Scientist: This site asks a binder to satisfy two kinds of chemistry at once. The target's F110, F111, F144, L84, L85, M217 and M221 offer a broad greasy surface, but charged residues surround it: R94, R103, K106, R183 and R222 are positive, E90 and E142 negative. A binder must bury oily side chains without stranding a charge. The target is GTP cyclohydrolase 1, and the binder is a 63-residue minibinder of three helices.

Target sequence: MATVNGDHTTNNIKAKKPRPLLARTWSENYEIKDVEVPGSPQTPRTSTTPGHENCTFHHDLELDHRPPTREDMLPEMSRSYKLLLASLGENPERQGLLKTPERAAKAMLFFTKGYDQSLEEVLNDAIFDEDHDEMVVVKDIEMFSMCEHHLVPFYGKVSIGYLPCGKILGLSKLARIVEIYSRRLQVQERLTKQIAVAVTKAVQPAGVAVIVEGTHMCMVMRGVQKINSKTVTSTMLGVFRDDPKTREEFLNLVQSK

Starting binder sequence: GRLPLPEMLRRLRKFFRKLRAFLKRNGFTDEEVNDFKRMMYFAHIRKIYPEFTEEMFDKFLKS

Backbone model:
Amino acid sequence: MATVNGDHTTNNIKAKKPRPLLARTWSENYEIKDVEVPGSPQTPRTSTTPGHENCTFHHDLELDHRPPTREDMLPEMSRSYKLLLASLGENPERQGLLKTPERAAKAMLFFTKGYDQSLEEVLNDAIFDEDHDEMVVVKDIEMFSMCEHHLVPFYGKVSIGYLPCGKILGLSKLARIVEIYSRRLQVQERLTKQIAVAVTKAVQPAGVAVIVEGTHMCMVMRGVQKINSKTVTSTMLGVFRDDPKTREEFLNLVQSK
Amino acid sequence: GRLPLPEMLRRLRKFFRKLRAFLKRNGFTDEEVNDFKRMMYFAHIRKIYPEFTEEMFDKFLKS
């Protein structure tokens, strides 16, 4: 059994295939929602907000969150930013600020476009049947996101490992998964968990590991976390959670020069 | 302890260069990037550094 990504764990036995985290594909089976992903919380359904009838907050399993009102939101968001300027004591009609509300709204809509994207549509043609069972690792995927607490950007790097169990992703699609969930109002821990769950849904692996290293400038500006300006979060699922040797191999590959 | 203002601005400039590069390759103009930076960060800076003026921010954005 040949290694795919330079891992020198050897030995080529189909009888050693890793067991997938999920017993079924995600294509259309409602029963998959009843199978709990290890470490994921249960979420009651309490929202009455249009487009949020199936979400309570930004729950780890809320991968298909789609607000129904994103189209044509630019004028409304621009008006809100104009009101914000006035509330700050500025004259929104002065020449230097005339286009500021629209420009800020355009950028905010870009930073939240992940709500408009479907995991299924992004992955449609990039899942391959492969009889490879060596660990796949992609490291240092660039990430820009929006902090839901301060409504300012944060950025960093995402490293993903998974142990295939009959299916692999095209490597560019891991970056697309990161894009979907980072282009939302986010908390770094939730972003980390959502990426791990999305990879699990995409290829039903024996396990997933995700590490996010983020820089949050609002904390750096305040001096609260001067020395530790980077925040690191991780999610380990399946064999990465249960087998220290698998977890150590991933960490060594991510830390390698 | 808050950072001295010049040090905070040096660190923010590094972040702003990354943010600008990201937004530019996603189709934003420099004017759009600077207006977004103002709307998102000026109030945060003022909260920590009340002496920081809009004129100082405009100068900082141009550098």

Colleague: Nothing here is measured in a lab: the structures are computed, and each effect is called from a prediction model's own confidence in the interface. The starting design is the first reference, and a replacement set carries forward only if it is predicted to do better.

Scientist: Take M8F with F36Y first. M8, on helix 1, touches the target's M221; F36, on helix 2, sits against A107, F111, M146 and P153. What happens?

Colleague: Predicted binding is reduced, so the reference stays. F8 reaches M217 as well as M221, but Y36 loses M146. Tyrosine's hydroxyl may suit that oily pocket poorly, though the pair can't be separated.

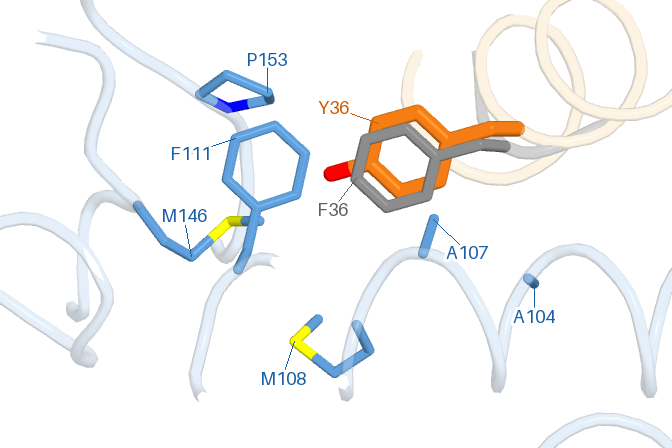
F36Y in close-up, with the old side chain gray, the new one orange and target residues including A107, F111, M146 and P153 blue. Only one of the repeated predictions is pictured each time, with dashes for its possible hydrogen bonds; the text goes by what most predictions agree on, which may be fewer bonds.

Scientist: The next design combines M8Y, E32K and D35L. On helix 2, E32 forms a salt bridge with the target's K106, and D35 forms one with R103 plus an H-bond to T100.

Colleague: That set is predicted to be severely damaging, and the reference is kept. The model no longer settles on a placement, so there are no new contacts to read. E32K would put a positive charge where the target is already positive, a likely contributor, but the three replacements came together.

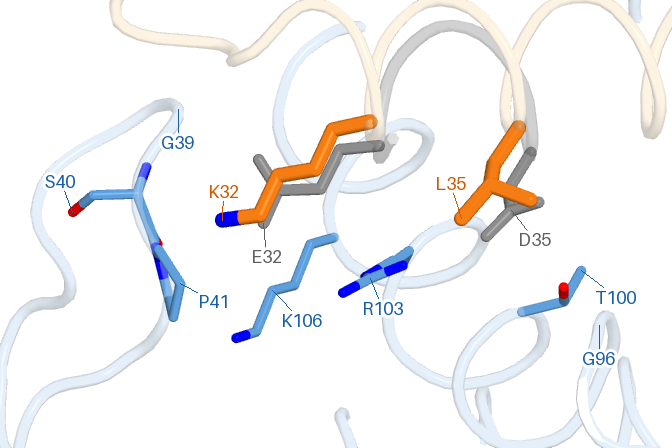
D35L and E32K in close-up, with the target's T100, R103 and K106 among the residues drawn.

Scientist: And R11E with F15I? Both are on helix 1: R11 lies on the target's V220, and F15 on P153, Y155 and M217.

Colleague: Predicted binding is essentially unchanged, and neither replacement is adopted. E11 H-bonds to N228. I15 keeps Y155 and M217 and swaps P153 for V220, so a smaller oily side chain probably still does enough there.

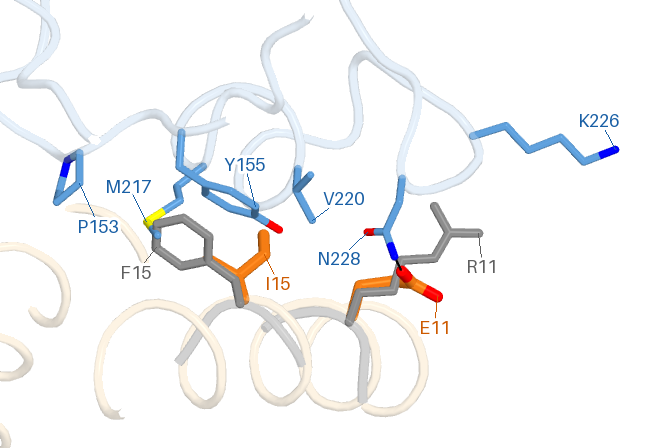
F15I and R11E in close-up, with the target's P153, Y155, M217, V220 and N228 among the residues drawn.

Scientist: Now F22R plus H44Y. F22, on helix 1, nestles among the target's F110, F111, F144 and R183. H44, on helix 2, H-bonds to the backbone of H150 and touches M221.

Colleague: The pair is expected to hurt badly, so F22 and H44 remain. R22 gains a salt bridge with E179 but sits near the like-charged R183 and loses F111; Y44 keeps only M221. A charge among phenylalanines is a plausible cause, with the lost H-bond a second candidate.

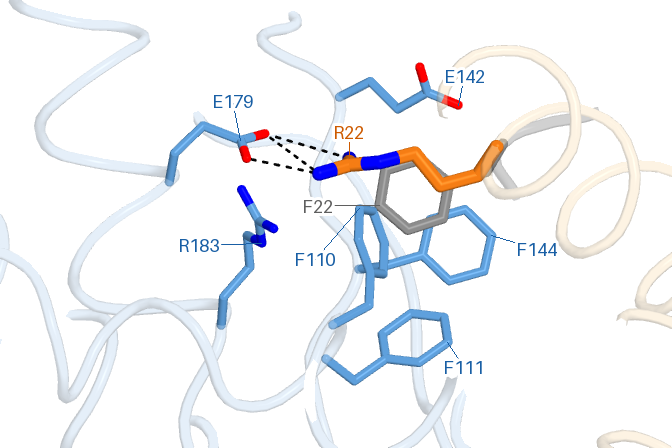
F22R in close-up, with the target's F110, F111, F144, E179 and R183 among the residues drawn.

Scientist: What about D35A with E54Y? D35 has its polar ties to T100 and R103, while E54, on helix 3, pairs with the target's R94 but lies close to the like-charged E90.

Colleague: This design is predicted to boost binding, and it becomes the reference, carrying A35 and Y54. A35 still touches T100 and R103, and Y54 moves to L97. Two salt bridges disappear, so the listed contacts don't explain the gain.

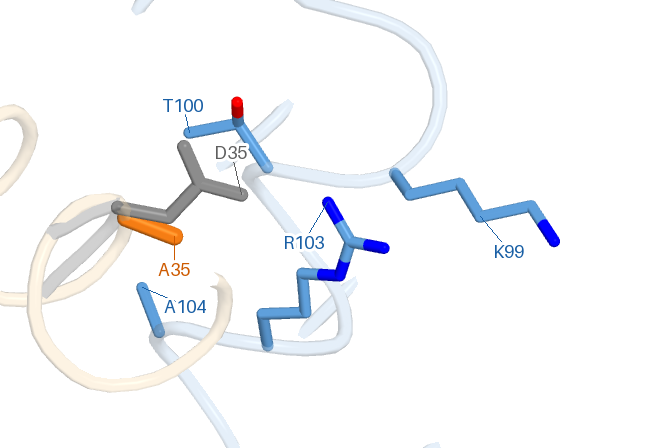
D35A in close-up, with the target's K99, T100, R103 and A104 drawn.

Scientist: From that reference, consider M8Q, E31P and A35L. M8 touches M221, E31 lies on R103, and A35 contacts T100 and R103.

Colleague: Together they are computed to be strongly unfavorable, and all three are dropped. Again the model finds no dependable placement. Proline fits poorly within a helix, so E31P is a reasonable suspect, but nothing isolates it.

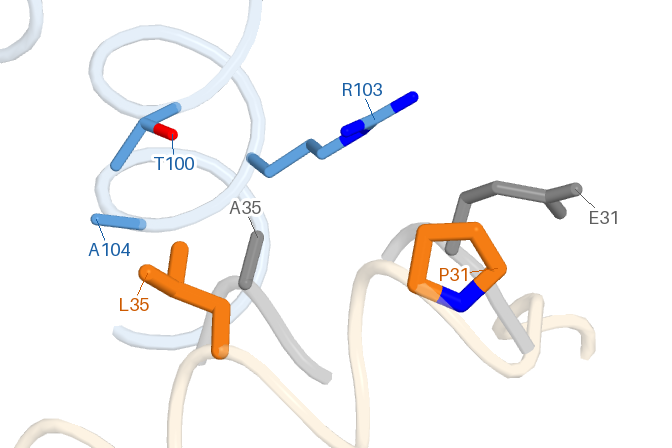
A35L and E31P in close-up, with the target's T100, R103 and A104 drawn.

Scientist: Then F15M and F22L. F15 now reaches F154 as well as P153, Y155 and M217; F22 still sits among F110, F111, F144 and R183.

Colleague: Predicted binding is diminished, and both phenylalanines stay. M15 holds Y155 and M217 and picks up V220, while L22 keeps the three target phenylalanines but loses R183. Losing the aromatic ring at 22 may matter, though F15M could share the blame.

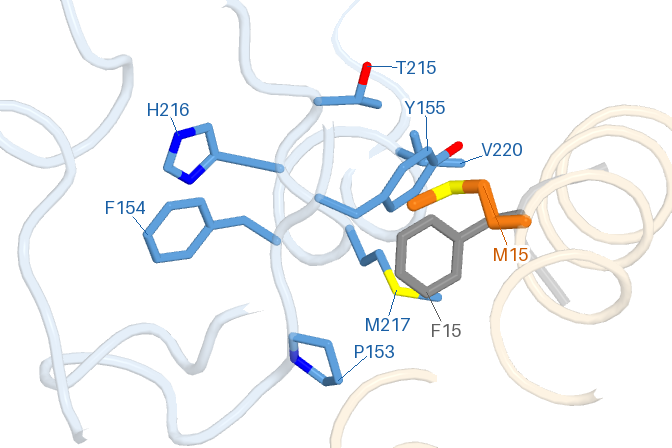
F15M in close-up, with the target's P153, F154, Y155, M217 and V220 among the residues drawn.

Scientist: How about A35L with I45V? A35 touches T100 and R103; I45, also on helix 2, only grazes M221.

Colleague: The prediction is a large loss, so A35 and I45 are retained. L35 adds K99 to its contacts, and V45 grazes M221 as before. More contact plainly isn't better here; the larger side chain may crowd the spot, since M8 loses M221 and M40 shifts its contacts.

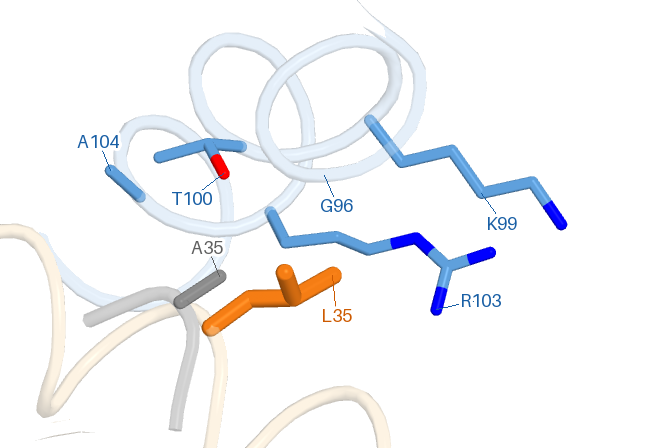
A35L in close-up, with the target's G96, K99, T100, R103 and A104 drawn.

Scientist: Next, R38K and A43V, both on helix 2. R38 has no steady partner on the target, and A43 has only a faint touch on L88.

Colleague: These are expected to help, and the reference now carries K38 and V43 too. K38 H-bonds to the backbone of G96 and rests on T100. V43 lightly meets L84, H150, L151 and V152. Slightly more oily surface at 43 and a new polar tie at 38 both fit the gain, but their shares are unknown.

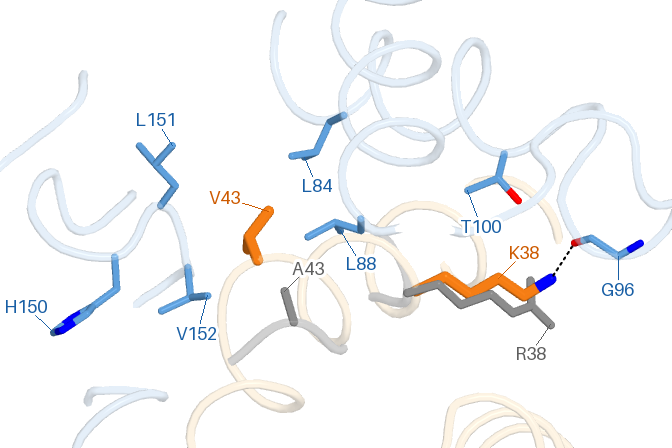
A43V and R38K in close-up, with the target's L84, L88, G96, T100 and H150 among the residues drawn.

Scientist: Try L19V, N26L and M40Y. On helix 1, L19 packs against F111 and P153, and N26 against F110. On helix 2, M40 covers V152, P153 and M217.

Colleague: The combination is predicted to be highly damaging, and the reference holds. No trustworthy placement emerges, so the contacts can't say which of the three is responsible.

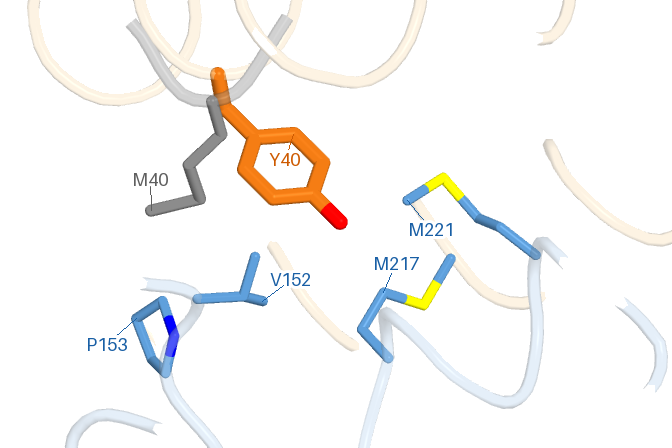
M40Y in close-up, with the target's V152, P153, M217 and M221 drawn.

Scientist: And F28A with F42Y? F28, in the loop between helices 1 and 2, covers K106, A107 and F110. F42, on helix 2, contacts L85, L88, E90 and L97.

Colleague: Predicted binding drops, so F28 and F42 stay. A28 reaches only F110. Y42 gains H-bonds to E90 and R94 but gives up L88 and L97. The bulk lost at 28 is a likely cause, without being a proven one.

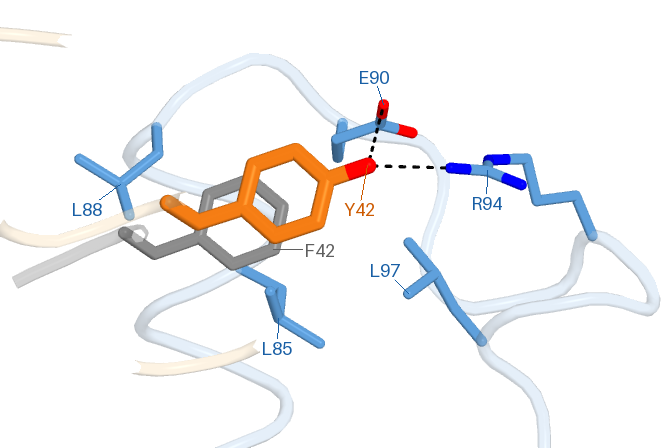
F42Y in close-up, with the target's L85, L88, E90, R94 and L97 drawn.

Scientist: What do L19A, A35Y and F36K do together? L19 has F111 and P153, A35 has T100 and R103, and F36 fills a pocket of A107, M108, F111 and M146.

Colleague: They are computed to be very unfavorable, and none is kept. The placement is lost once more. Lysine's charge in that oily pocket is a sensible suspect, but the other two changes are confounded with it.

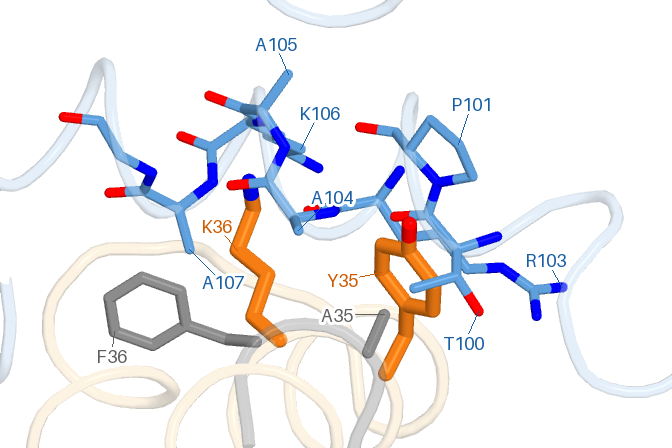
A35Y and F36K, with the variant laid onto the earlier design's pose and the target's T100, R103, A107 and M108 among the residues drawn.

Scientist: Now F15A, E31D and Y54E. F15 touches P153, Y155, T215, H216 and M217; E31 lies on R103; Y54 contacts R94 and L97.

Colleague: Predicted binding is improved, and the reference takes on A15, D31 and E54. A15 retains just Y155 and M217. D31 forms a salt bridge with R103, and E54 restores the one with R94, again near E90. Contacts are both gained and lost, so they don't show which replacement matters.

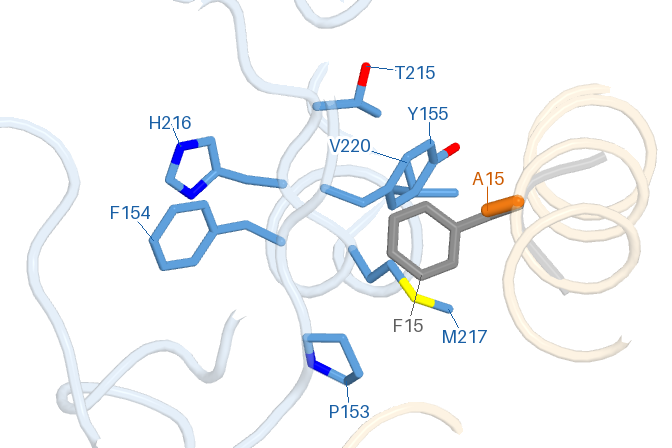
F15A in close-up, with the target's P153, Y155, T215, H216 and M217 among the residues drawn.

Scientist: Suppose D31E is paired with F42I. D31 has its salt bridge with R103, and F42 packs against L85, E90 and L97.

Colleague: The pair is predicted to be tolerated, with no real change, so D31 and F42 stay. E31 merely grazes R103, and I42 keeps only L85. Isoleucine is still oily, which may be why the loss of contact costs so little.

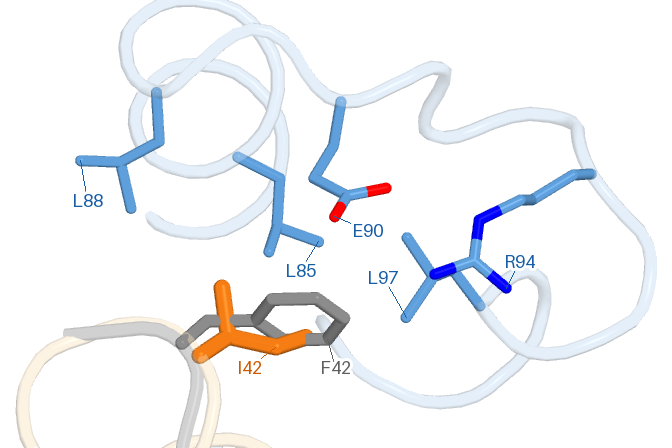
F42I in close-up, with the target's L85, L88, E90, R94 and L97 drawn.

Scientist: And R11G with L19D? R11 lightly brushes V220, V224, Q225, I227 and N228, while L19 is buried against F111, F144, P153 and M217.

Colleague: That is expected to hurt severely, and the reference is unchanged. No reliable placement survives. A negative charge in L19's greasy pocket is the likelier problem, though R11G came with it.

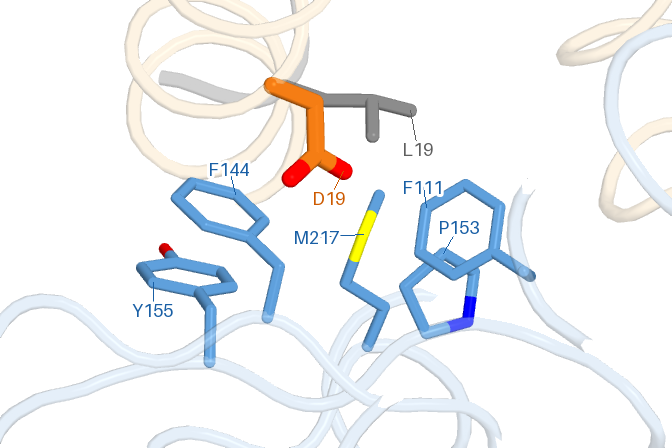
L19D, with the variant laid onto the earlier design's pose and the target's F111, F144, P153, Y155 and M217 drawn.

Scientist: Which design stands as the best overall?

Colleague: The one carrying F15A, E31D, D35A, R38K and A43V, with position 54 back to its original glutamate. Its predicted binding is far better than the starting design's.

Final binder sequence: GRLPLPEMLRRLRKAFRKLRAFLKRNGFTDDEVNAFKKMMYFVHIRKIYPEFTEEMFDKFLKS

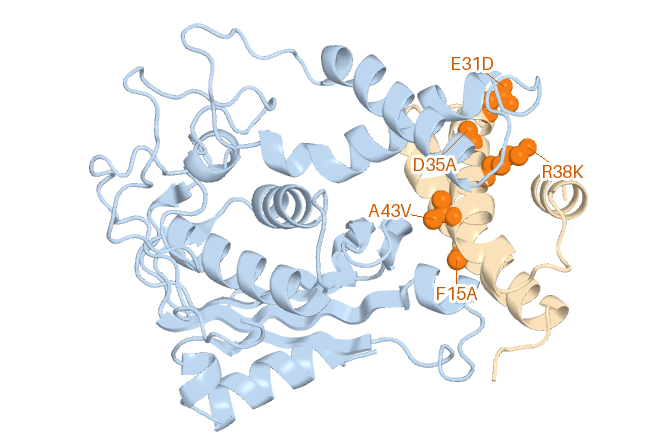
The whole final complex, with the target pale blue, the binder pale orange and the side chains that differ from the start as orange spheres.

Scientist: So what does this target want from a binder?

Colleague: The predictions favor an oily core. L19 and F22 on helix 1 and F36 on helix 2 fill the greasy surface around the target's F110, F111, F144 and P153. Every replacement tried at those three positions sits in a design that got worse, always with companions. F28 seems to want its bulk too, on the evidence of one pair.

Scientist: Does every contact position need a large side chain?

Colleague: No. At 15, isoleucine is tolerated in one pair and alanine is part of an improved design. At 35, alanine is favored, while leucine or tyrosine appears only in designs with large predicted losses. The leucine case is strongest beside I45V, which barely altered its own contact.

Scientist: And the charged rim?

Colleague: Match it with opposite charges: D31 to R103, E32 to K106, E54 to R94, and R25 to E142. Not every pair is essential, since designs improved both on losing E54 and on regaining it. H44's H-bond to the backbone of H150 also looks worth keeping. K38 and V43 helped as a pair, so their separate value stays open. Above all, avoid placing charge in the oily pockets, proline within helix 2, or bulk at 35.